Antibody variants against a C-X-C motif chemokine

The target is a C-X-C motif chemokine from Pecora: MATESSQMFLLLAVLVLGIFADPSESQELRCQCIQTQSDFISPKFIAKVQIIPEGAHCNRKEIIVTLKDGQLICLDPEAEWVMNIIKKIV

The starting antibody Fv, numbered sequentially along each chain, is: VH: QVQLVQSGAEVKKPGSSVKVSCKASGGSSSNYLISWVRQAPGQGLEYLGEVLPINGTTNYNKKFKGRVTITADKSTSTAYMELSSLRSEDTAVYYCARGPLFGPDDGEDKMYWGQGTMVTVSS VL: DVVMTQSPLSLPVTLGQPASISCRSSQSDENGLLILMFNWFQQRPGQSPRRLIYKASNRDSGVPDRFSGSGSGTDFTLKISRVEAEDVGVYYCMQDLDLPDTFGQGTKLEIK

Co-folded model of the target and the binder:
Amino acid sequence: MATESSQMFLLLAVLVLGIFADPSESQELRCQCIQTQSDFISPKFIAKVQIIPEGAHCNRKEIIVTLKDGQLICLDPEAEWVMNIIKKIV
Amino acid sequence: QVQLVQSGAEVKKPGSSVKVSCKASGGSSSNYLISWVRQAPGQGLEYLGEVLPINGTTNYNKKFKGRVTITADKSTSTAYMELSSLRSEDTAVYYCARGPLFGPDDGEDKMYWGQGTMVTVSS
Amino acid sequence: DVVMTQSPLSLPVTLGQPASISCRSSQSDENGLLILMFNWFQQRPGQSPRRLIYKASNRDSGVPDRFSGSGSGTDFTLKISRVEAEDVGVYYCMQDLDLPDTFGQGTKLEIK
């Protein structure tokens, strides 16, 4: 009797702890960009640029552009044209 | 695959307005741009402006001081260019052109042109 | 506005011979982006314009390989390796990096 109840509590405790015990996933939950685009976008169509430096909640620099059609695009901060576009716009 | 068909030639008086249509047929791309360019007789090409049909966003050549209005009707695949306060120097062939909004990452890089619309402004 | 200066403005060429057209942009292009937004157009007599080259050196679909584009900075060149009768027309360079988009004055290619 007590052995089966103890196993059930341990299984529930492991499930609860397992949900909270993945620090690599919790660190990336605060990054806004899931993936980035490396293909060129003409600056004529960029309405807004947001640069988010790396910090406590995201371990990578993020560059987010809002296009004139309202679309949000994450750009690869390591692509050479991206930094040249940022310098031209800002 | 894509065809752009423009409205017919127009003769207008100074001070009036003209509205040229550009209807697209065919194609499958959702990310495209419609540009308007004109050519006065014996002269070169001049950019007027452009529109994104998906949301109506525009860019204009400030030379025209707000005389140009470009719109799009996504439901009919038709773009429009309206030029107001017409002058004799506005006599030209007016072209629409369709091209990609982004580079070749969408797989379609070809540019298409309408047949042109002659607009003659005379008193 | 950006000024695109073409040279020559008139280009008579013997059939089968090469032709070359230059274009210089008035942009400073400190960020090295013009090459990505530099284009060449062809307009045959009585026809709508047709794009030949985009990104300074890429041929548009259906453009014969006798057409080639090159350049860097603010100086660009269109070359035709062997001129054919169908190449008669006016050629325009164009930039669409800075608003408003601007074209060169045109180069009229004709057979002599």

All structures and outcomes described here are computed predictions, and none comes from an experiment.

The first candidate carries heavy-chain L33→V and is predicted to perform much like the starting design, which remains the running best. In CDR-H1, leucine and valine both rest against target F45, so the shorter side chain appears sufficient for this hydrophobic contact. Elsewhere, heavy-chain G103 gains a backbone hydrogen bond with target F40, while heavy-chain N55 loses its bond to the backbone of target K68.

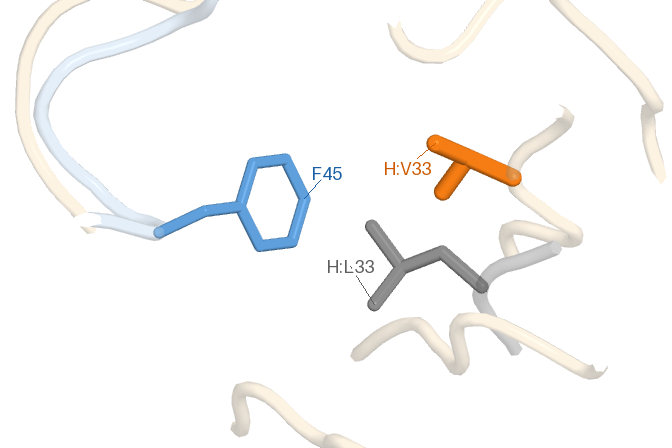
Heavy-chain L33→V beside target F45, with the old side chain in gray, the new one in orange and the target in blue. In every panel, a dashed line is a polar contact in that particular model; the text goes by what most predictions agree on, which may be fewer bonds.

With heavy-chain L52→I / light-chain L97→D applied, predicted binding is reduced. In the running best, heavy-chain L52 in CDR-H2 touches target D69, and light-chain L97 in CDR-L3 lies against target P43 and K88. The candidate cannot be placed reliably on the target, so its contacts are unknown. Aspartate may be a poor partner for the nonpolar proline ring, but either mutation could be responsible.

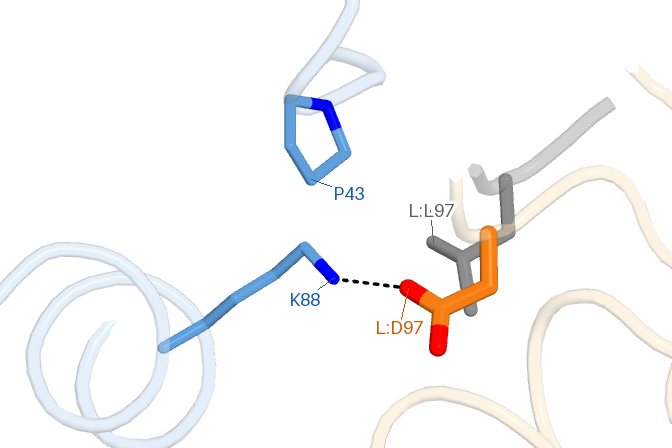
Light-chain L97→D with target P43 and K88.

For the binder carrying light-chain L33→G, modelled association is disfavored relative to the running best. This CDR-L1 leucine sits against a target helix at N84, I85 and K88. No dependable arrangement emerges for the mutant. Glycine removes the side chain and makes the loop more flexible, either of which could loosen its fit against the helix.

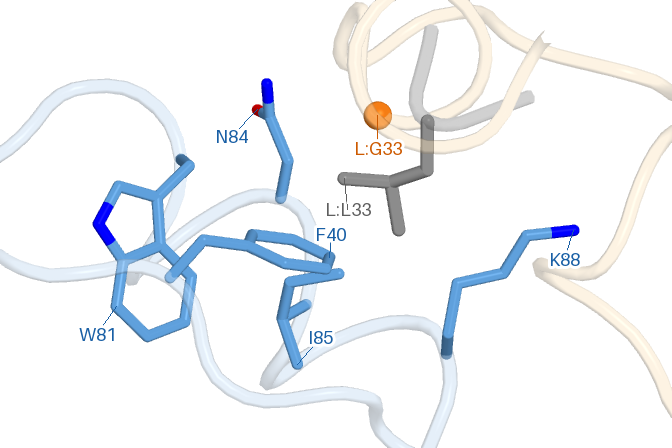
Light-chain L33→G with target N84, I85 and K88.

The next candidate is modified through light-chain D98→E / D101→N, and its computed affinity falls. In CDR-L3, D98 forms a salt bridge with target K88, and D101 with target K44. Glutamate keeps the charge but lengthens the side chain, whereas asparagine keeps the size but removes the charge. Either could disturb an ion pair, though the modelled complex is too uncertain to show this.

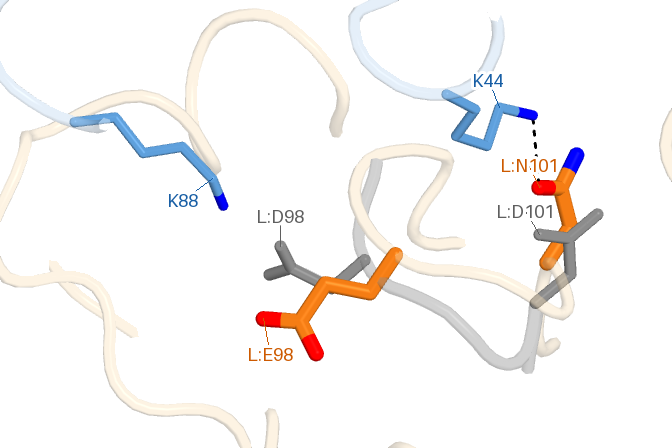
Light-chain D98→E / D101→N with target K44 and K88.

Given heavy-chain N59→D / light-chain D98→S, predicted binding drops sharply. Heavy-chain N59 in CDR-H2 ordinarily hydrogen-bonds to target K68, and light-chain D98 pairs with target K88. Serine cannot supply that salt bridge, which is a plausible cost. Without a trustworthy structure or either mutation tested alone, however, the cause stays open, and the starting design is still the running best.

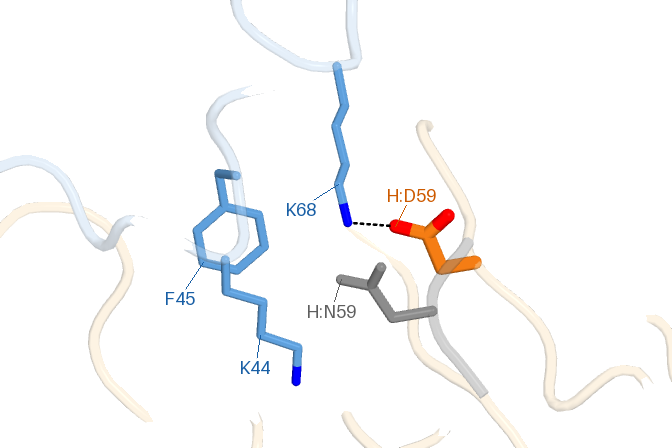
Heavy-chain N59→D with target K44, F45 and K68.

Assessed with heavy-chain N55→S / G103→I, the binder is predicted to outperform the running best, and both mutations are carried forward. In CDR-H2, N55 bonds to the backbone of target K68 and D69, whereas serine hydrogen-bonds to the D69 side chain. In CDR-H3, G103 has no stable partner, whereas isoleucine lies against target F40 and bonds with it backbone to backbone. Nearby, heavy-chain L101 reaches target I41, heavy-chain F102 trades target L67 for Q37, and heavy-chain T57 loses its bond to the target K68 backbone. The benefit could come from either loop.

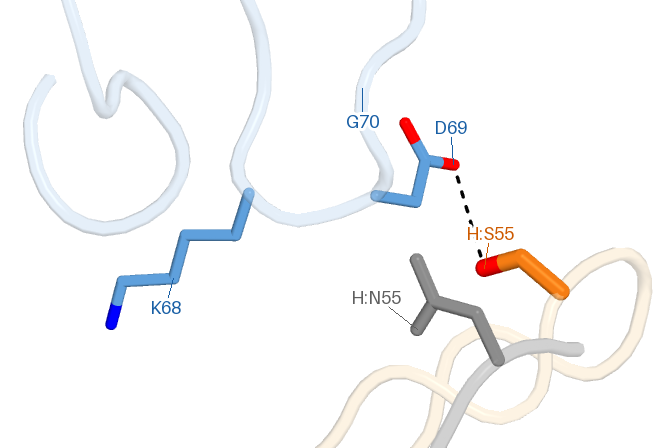
Heavy-chain N55→S with target K68, D69 and G70.

With heavy-chain L33→V / light-chain M37→F applied, binding is expected to be enhanced, and this candidate becomes the running best. The valine keeps its contact with target F45. In CDR-L1, the methionine touches target F40, while the phenylalanine spreads across target I41, S42 and P43. Heavy-chain L52 also comes to rest on target F45. Since the valine alone made little difference earlier, the broad aromatic ring is the likelier source of the gain.

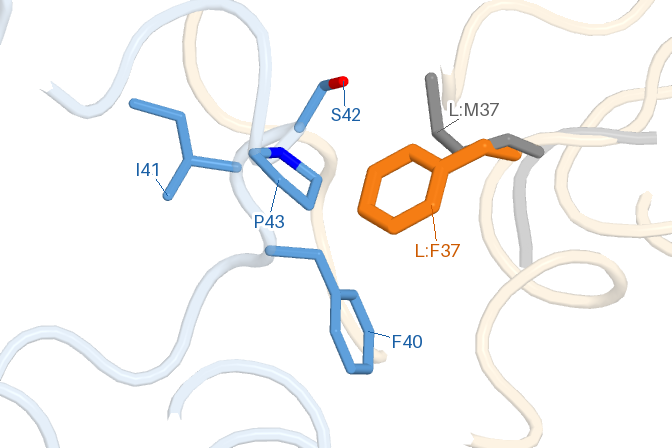
Light-chain M37→F with target F40, I41, S42 and P43.

For the candidate carrying heavy-chain N59→S, computed association is less favorable than for the running best. Asparagine hydrogen-bonds to target K68, but serine finds no lasting contact, probably because it is too short to span the gap. A new hydrogen bond between heavy-chain N31 and target Q71 apparently does not compensate.

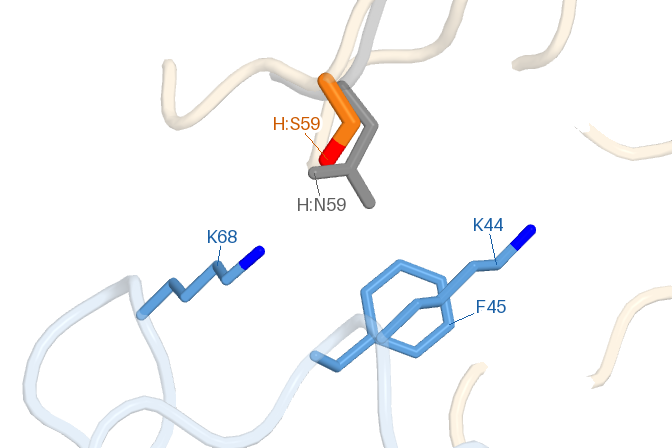
Heavy-chain N59→S with target K44, F45 and K68.

When the binder is modified through heavy-chain P104→H, its predicted affinity holds about steady. The CDR-H3 proline only grazes target D39 and F40, while histidine lies against D39 and hydrogen-bonds to it. The added bond may be offset by the loss of proline's rigidity, although the contacts alone do not explain the tie. The running best keeps its proline.

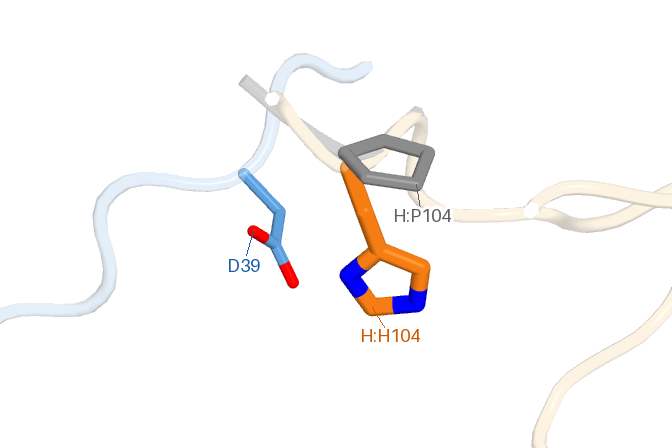
Heavy-chain P104→H with target D39.

Modelled binding, given heavy-chain D105→P, stays roughly level. The CDR-H3 aspartate touches target F40, and proline extends that contact to S38 and D39. Neither the wider footprint nor the removal of a negative charge near target D39 brings a clear benefit, which suggests a tolerant position. The mutation is not retained.

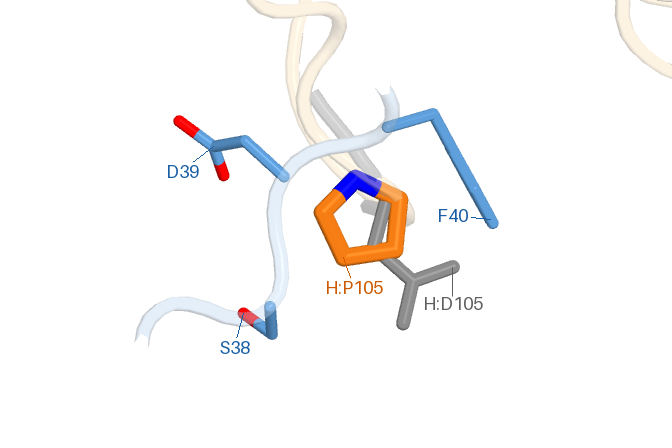
Heavy-chain D105→P with target S38, D39 and F40.

Assessed with heavy-chain T57→S, the binder outperforms the running best in the prediction and takes its place. Threonine in CDR-H2 touches target K68 and D69, while serine touches only D69. Shedding a methyl group while keeping the hydroxyl might ease the fit against this target loop, but no gained contact accounts for the improvement.

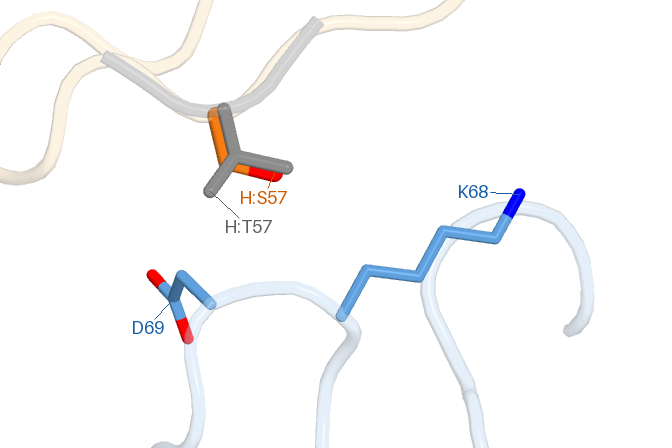
Heavy-chain T57→S with target K68 and D69.

With heavy-chain F102→E applied, predicted binding is greatly reduced. This CDR-H3 phenylalanine nestles against target Q37, I41 and I73. Glutamate retains only I41 among these and brings its negative charge close to target D39, while heavy-chain L101 loses its own contact with I41. Lost hydrophobic packing and charge repulsion probably act together.

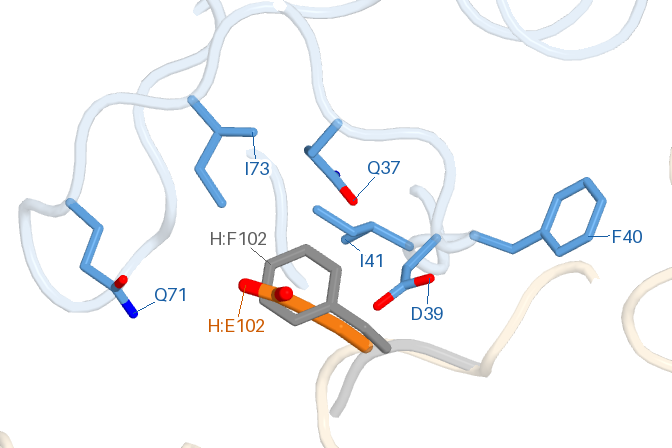
Heavy-chain F102→E with target Q37, D39, I41 and I73.

For the binder carrying light-chain F37→L, association is predicted to be disfavored relative to the running best. Leucine touches target F40 and S42, giving up the ring's contacts with I41 and P43. Heavy-chain D105 and light-chain K55 also part from target F40, although light-chain D96 gains a salt bridge with target K44. Together with the earlier methionine, this suggests that the site rewards an aromatic shape beyond simple hydrophobicity.

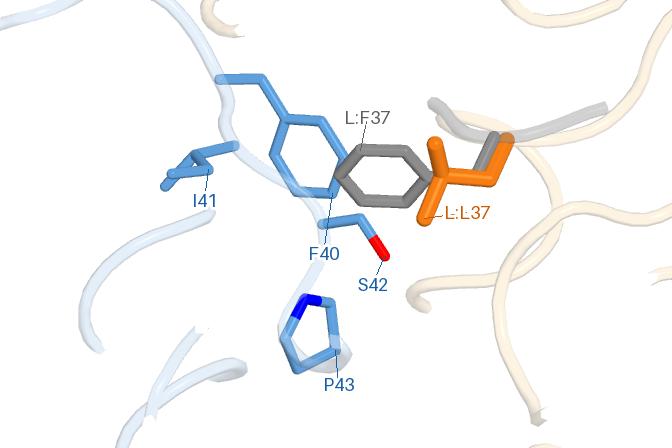
Light-chain F37→L with target F40, I41, S42 and P43.

The binder is next modified through heavy-chain I103→D / light-chain L97→Q, and its computed affinity falls steeply. The aspartate preserves the backbone hydrogen bond with target F40 but sets a charged group by that nonpolar residue. The glutamine keeps target K88 and loses P43, and heavy-chain S55 no longer hydrogen-bonds to target D69. Both mutations replace hydrophobic side chains with polar ones, a likely liability here, but their shares cannot be separated.

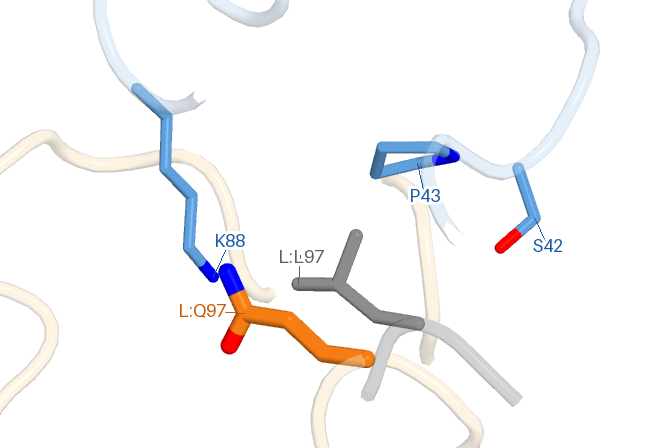
Light-chain L97→Q with target S42, P43 and K88.

Given heavy-chain F102→S / light-chain L36→F, expected binding drops markedly. Serine merely brushes target D39, F40 and I41, where the original ring rests on Q37, I41 and I73. The hydrogen bond from heavy-chain S55 to target D69 is also lost. In CDR-L1, the new phenylalanine meets target F40 and W81 just as leucine does. Removal of heavy-chain F102 is therefore the more probable cause, in keeping with the glutamate result, though the light-chain mutation is not tested alone.

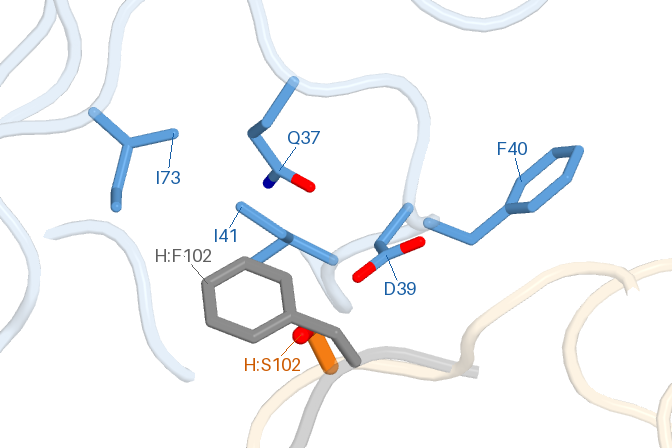
Heavy-chain F102→S with target Q37, D39, F40, I41 and I73.

Assessed with heavy-chain L52→M / I103→L, the candidate is predicted to underperform the running best. Methionine contacts target D69 in place of F45, exchanging a hydrophobic partner for a charged one. Leucine at heavy-chain 103 keeps the backbone bond and lies against target F40. Elsewhere, heavy-chain S55 loses its hydrogen bond to target D69, and light-chain L36 leaves target W81. These losses may explain the decline, but cannot be assigned to either mutation alone.

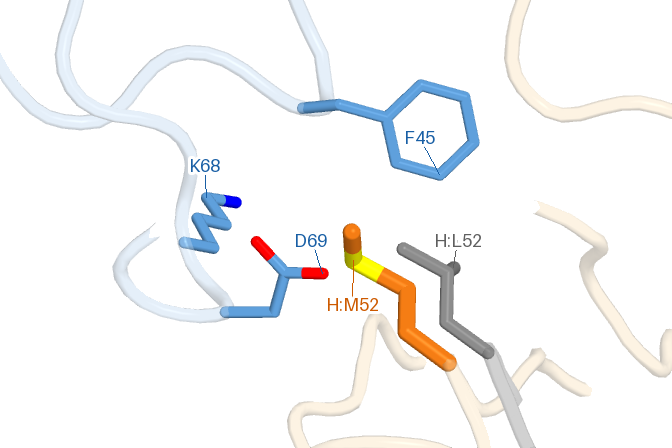
Heavy-chain L52→M with target F45, K68 and D69.

With heavy-chain N59→W / light-chain D98→Y applied, modelled binding is much reduced. Bulky aromatics replace the asparagine that bonds to target K68 and the aspartate that pairs with target K88. Crowding and lost polar interactions are both plausible, but the complex is too poorly defined to tell.

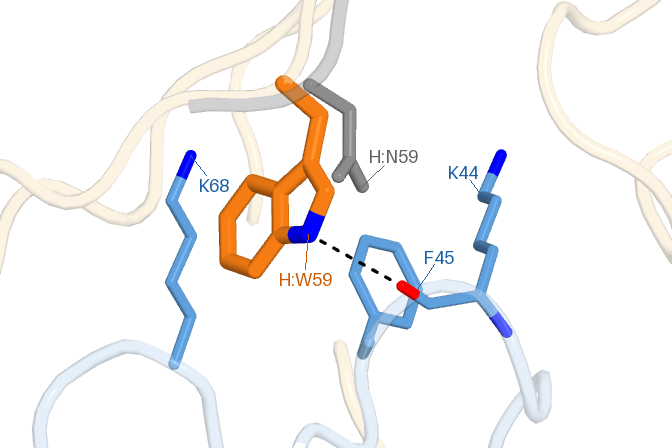
Heavy-chain N59→W with target K44, F45 and K68.

The best design overall carries heavy-chain L33→V / N55→S / T57→S / G103→I and light-chain M37→F. It is predicted to bind far better than the starting design, with a confidently modelled interface.

Its sequence is: VH: QVQLVQSGAEVKKPGSSVKVSCKASGGSSSNYVISWVRQAPGQGLEYLGEVLPISGSTNYNKKFKGRVTITADKSTSTAYMELSSLRSEDTAVYYCARGPLFIPDDGEDKMYWGQGTMVTVSS VL: DVVMTQSPLSLPVTLGQPASISCRSSQSDENGLLILFFNWFQQRPGQSPRRLIYKASNRDSGVPDRFSGSGSGTDFTLKISRVEAEDVGVYYCMQDLDLPDTFGQGTKLEIK

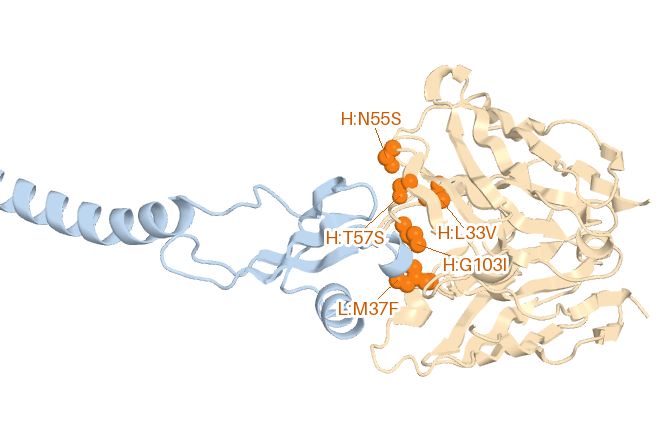
The final complex, with the target in pale blue, the binder in pale orange and the side chains that differ from the start as orange spheres.

Against this target, the predictions favor hydrophobic cover for the stretch from F40 to F45. The clearest preferences are for aromatic rings at heavy-chain 102, against target I41 and I73, and at light-chain 37, across target I41 to P43. Aliphatic residues complete the cover: heavy-chain V33, L52 and L101 on target F45, light-chain L36 on target F40 and W81, and light-chain L97 on target P43. Heavy-chain I103 pairs with the backbone of target F40, and light-chain L33 supplies a nonpolar side chain for the target helix at N84 to K88.

Around this core, the predictions favor compact polar partners for the target's charges. Heavy-chain E50 and light-chain D101 meet target K44, light-chain D98 meets target K88, heavy-chain N59 reaches target K68, and serines at heavy-chain 55 and 57 sit by target D69. Heavy-chain 33, 104 and 105 tolerate the replacements tried.

The predictions disfavor an acid at heavy-chain 102, loss of either aromatic ring, and shortening of light-chain L33 or heavy-chain N59. On the less certain evidence of paired mutations, they also argue against altering the light-chain aspartates at 98 and 101, replacing heavy-chain L52, or putting polar side chains at light-chain 97 and heavy-chain 103.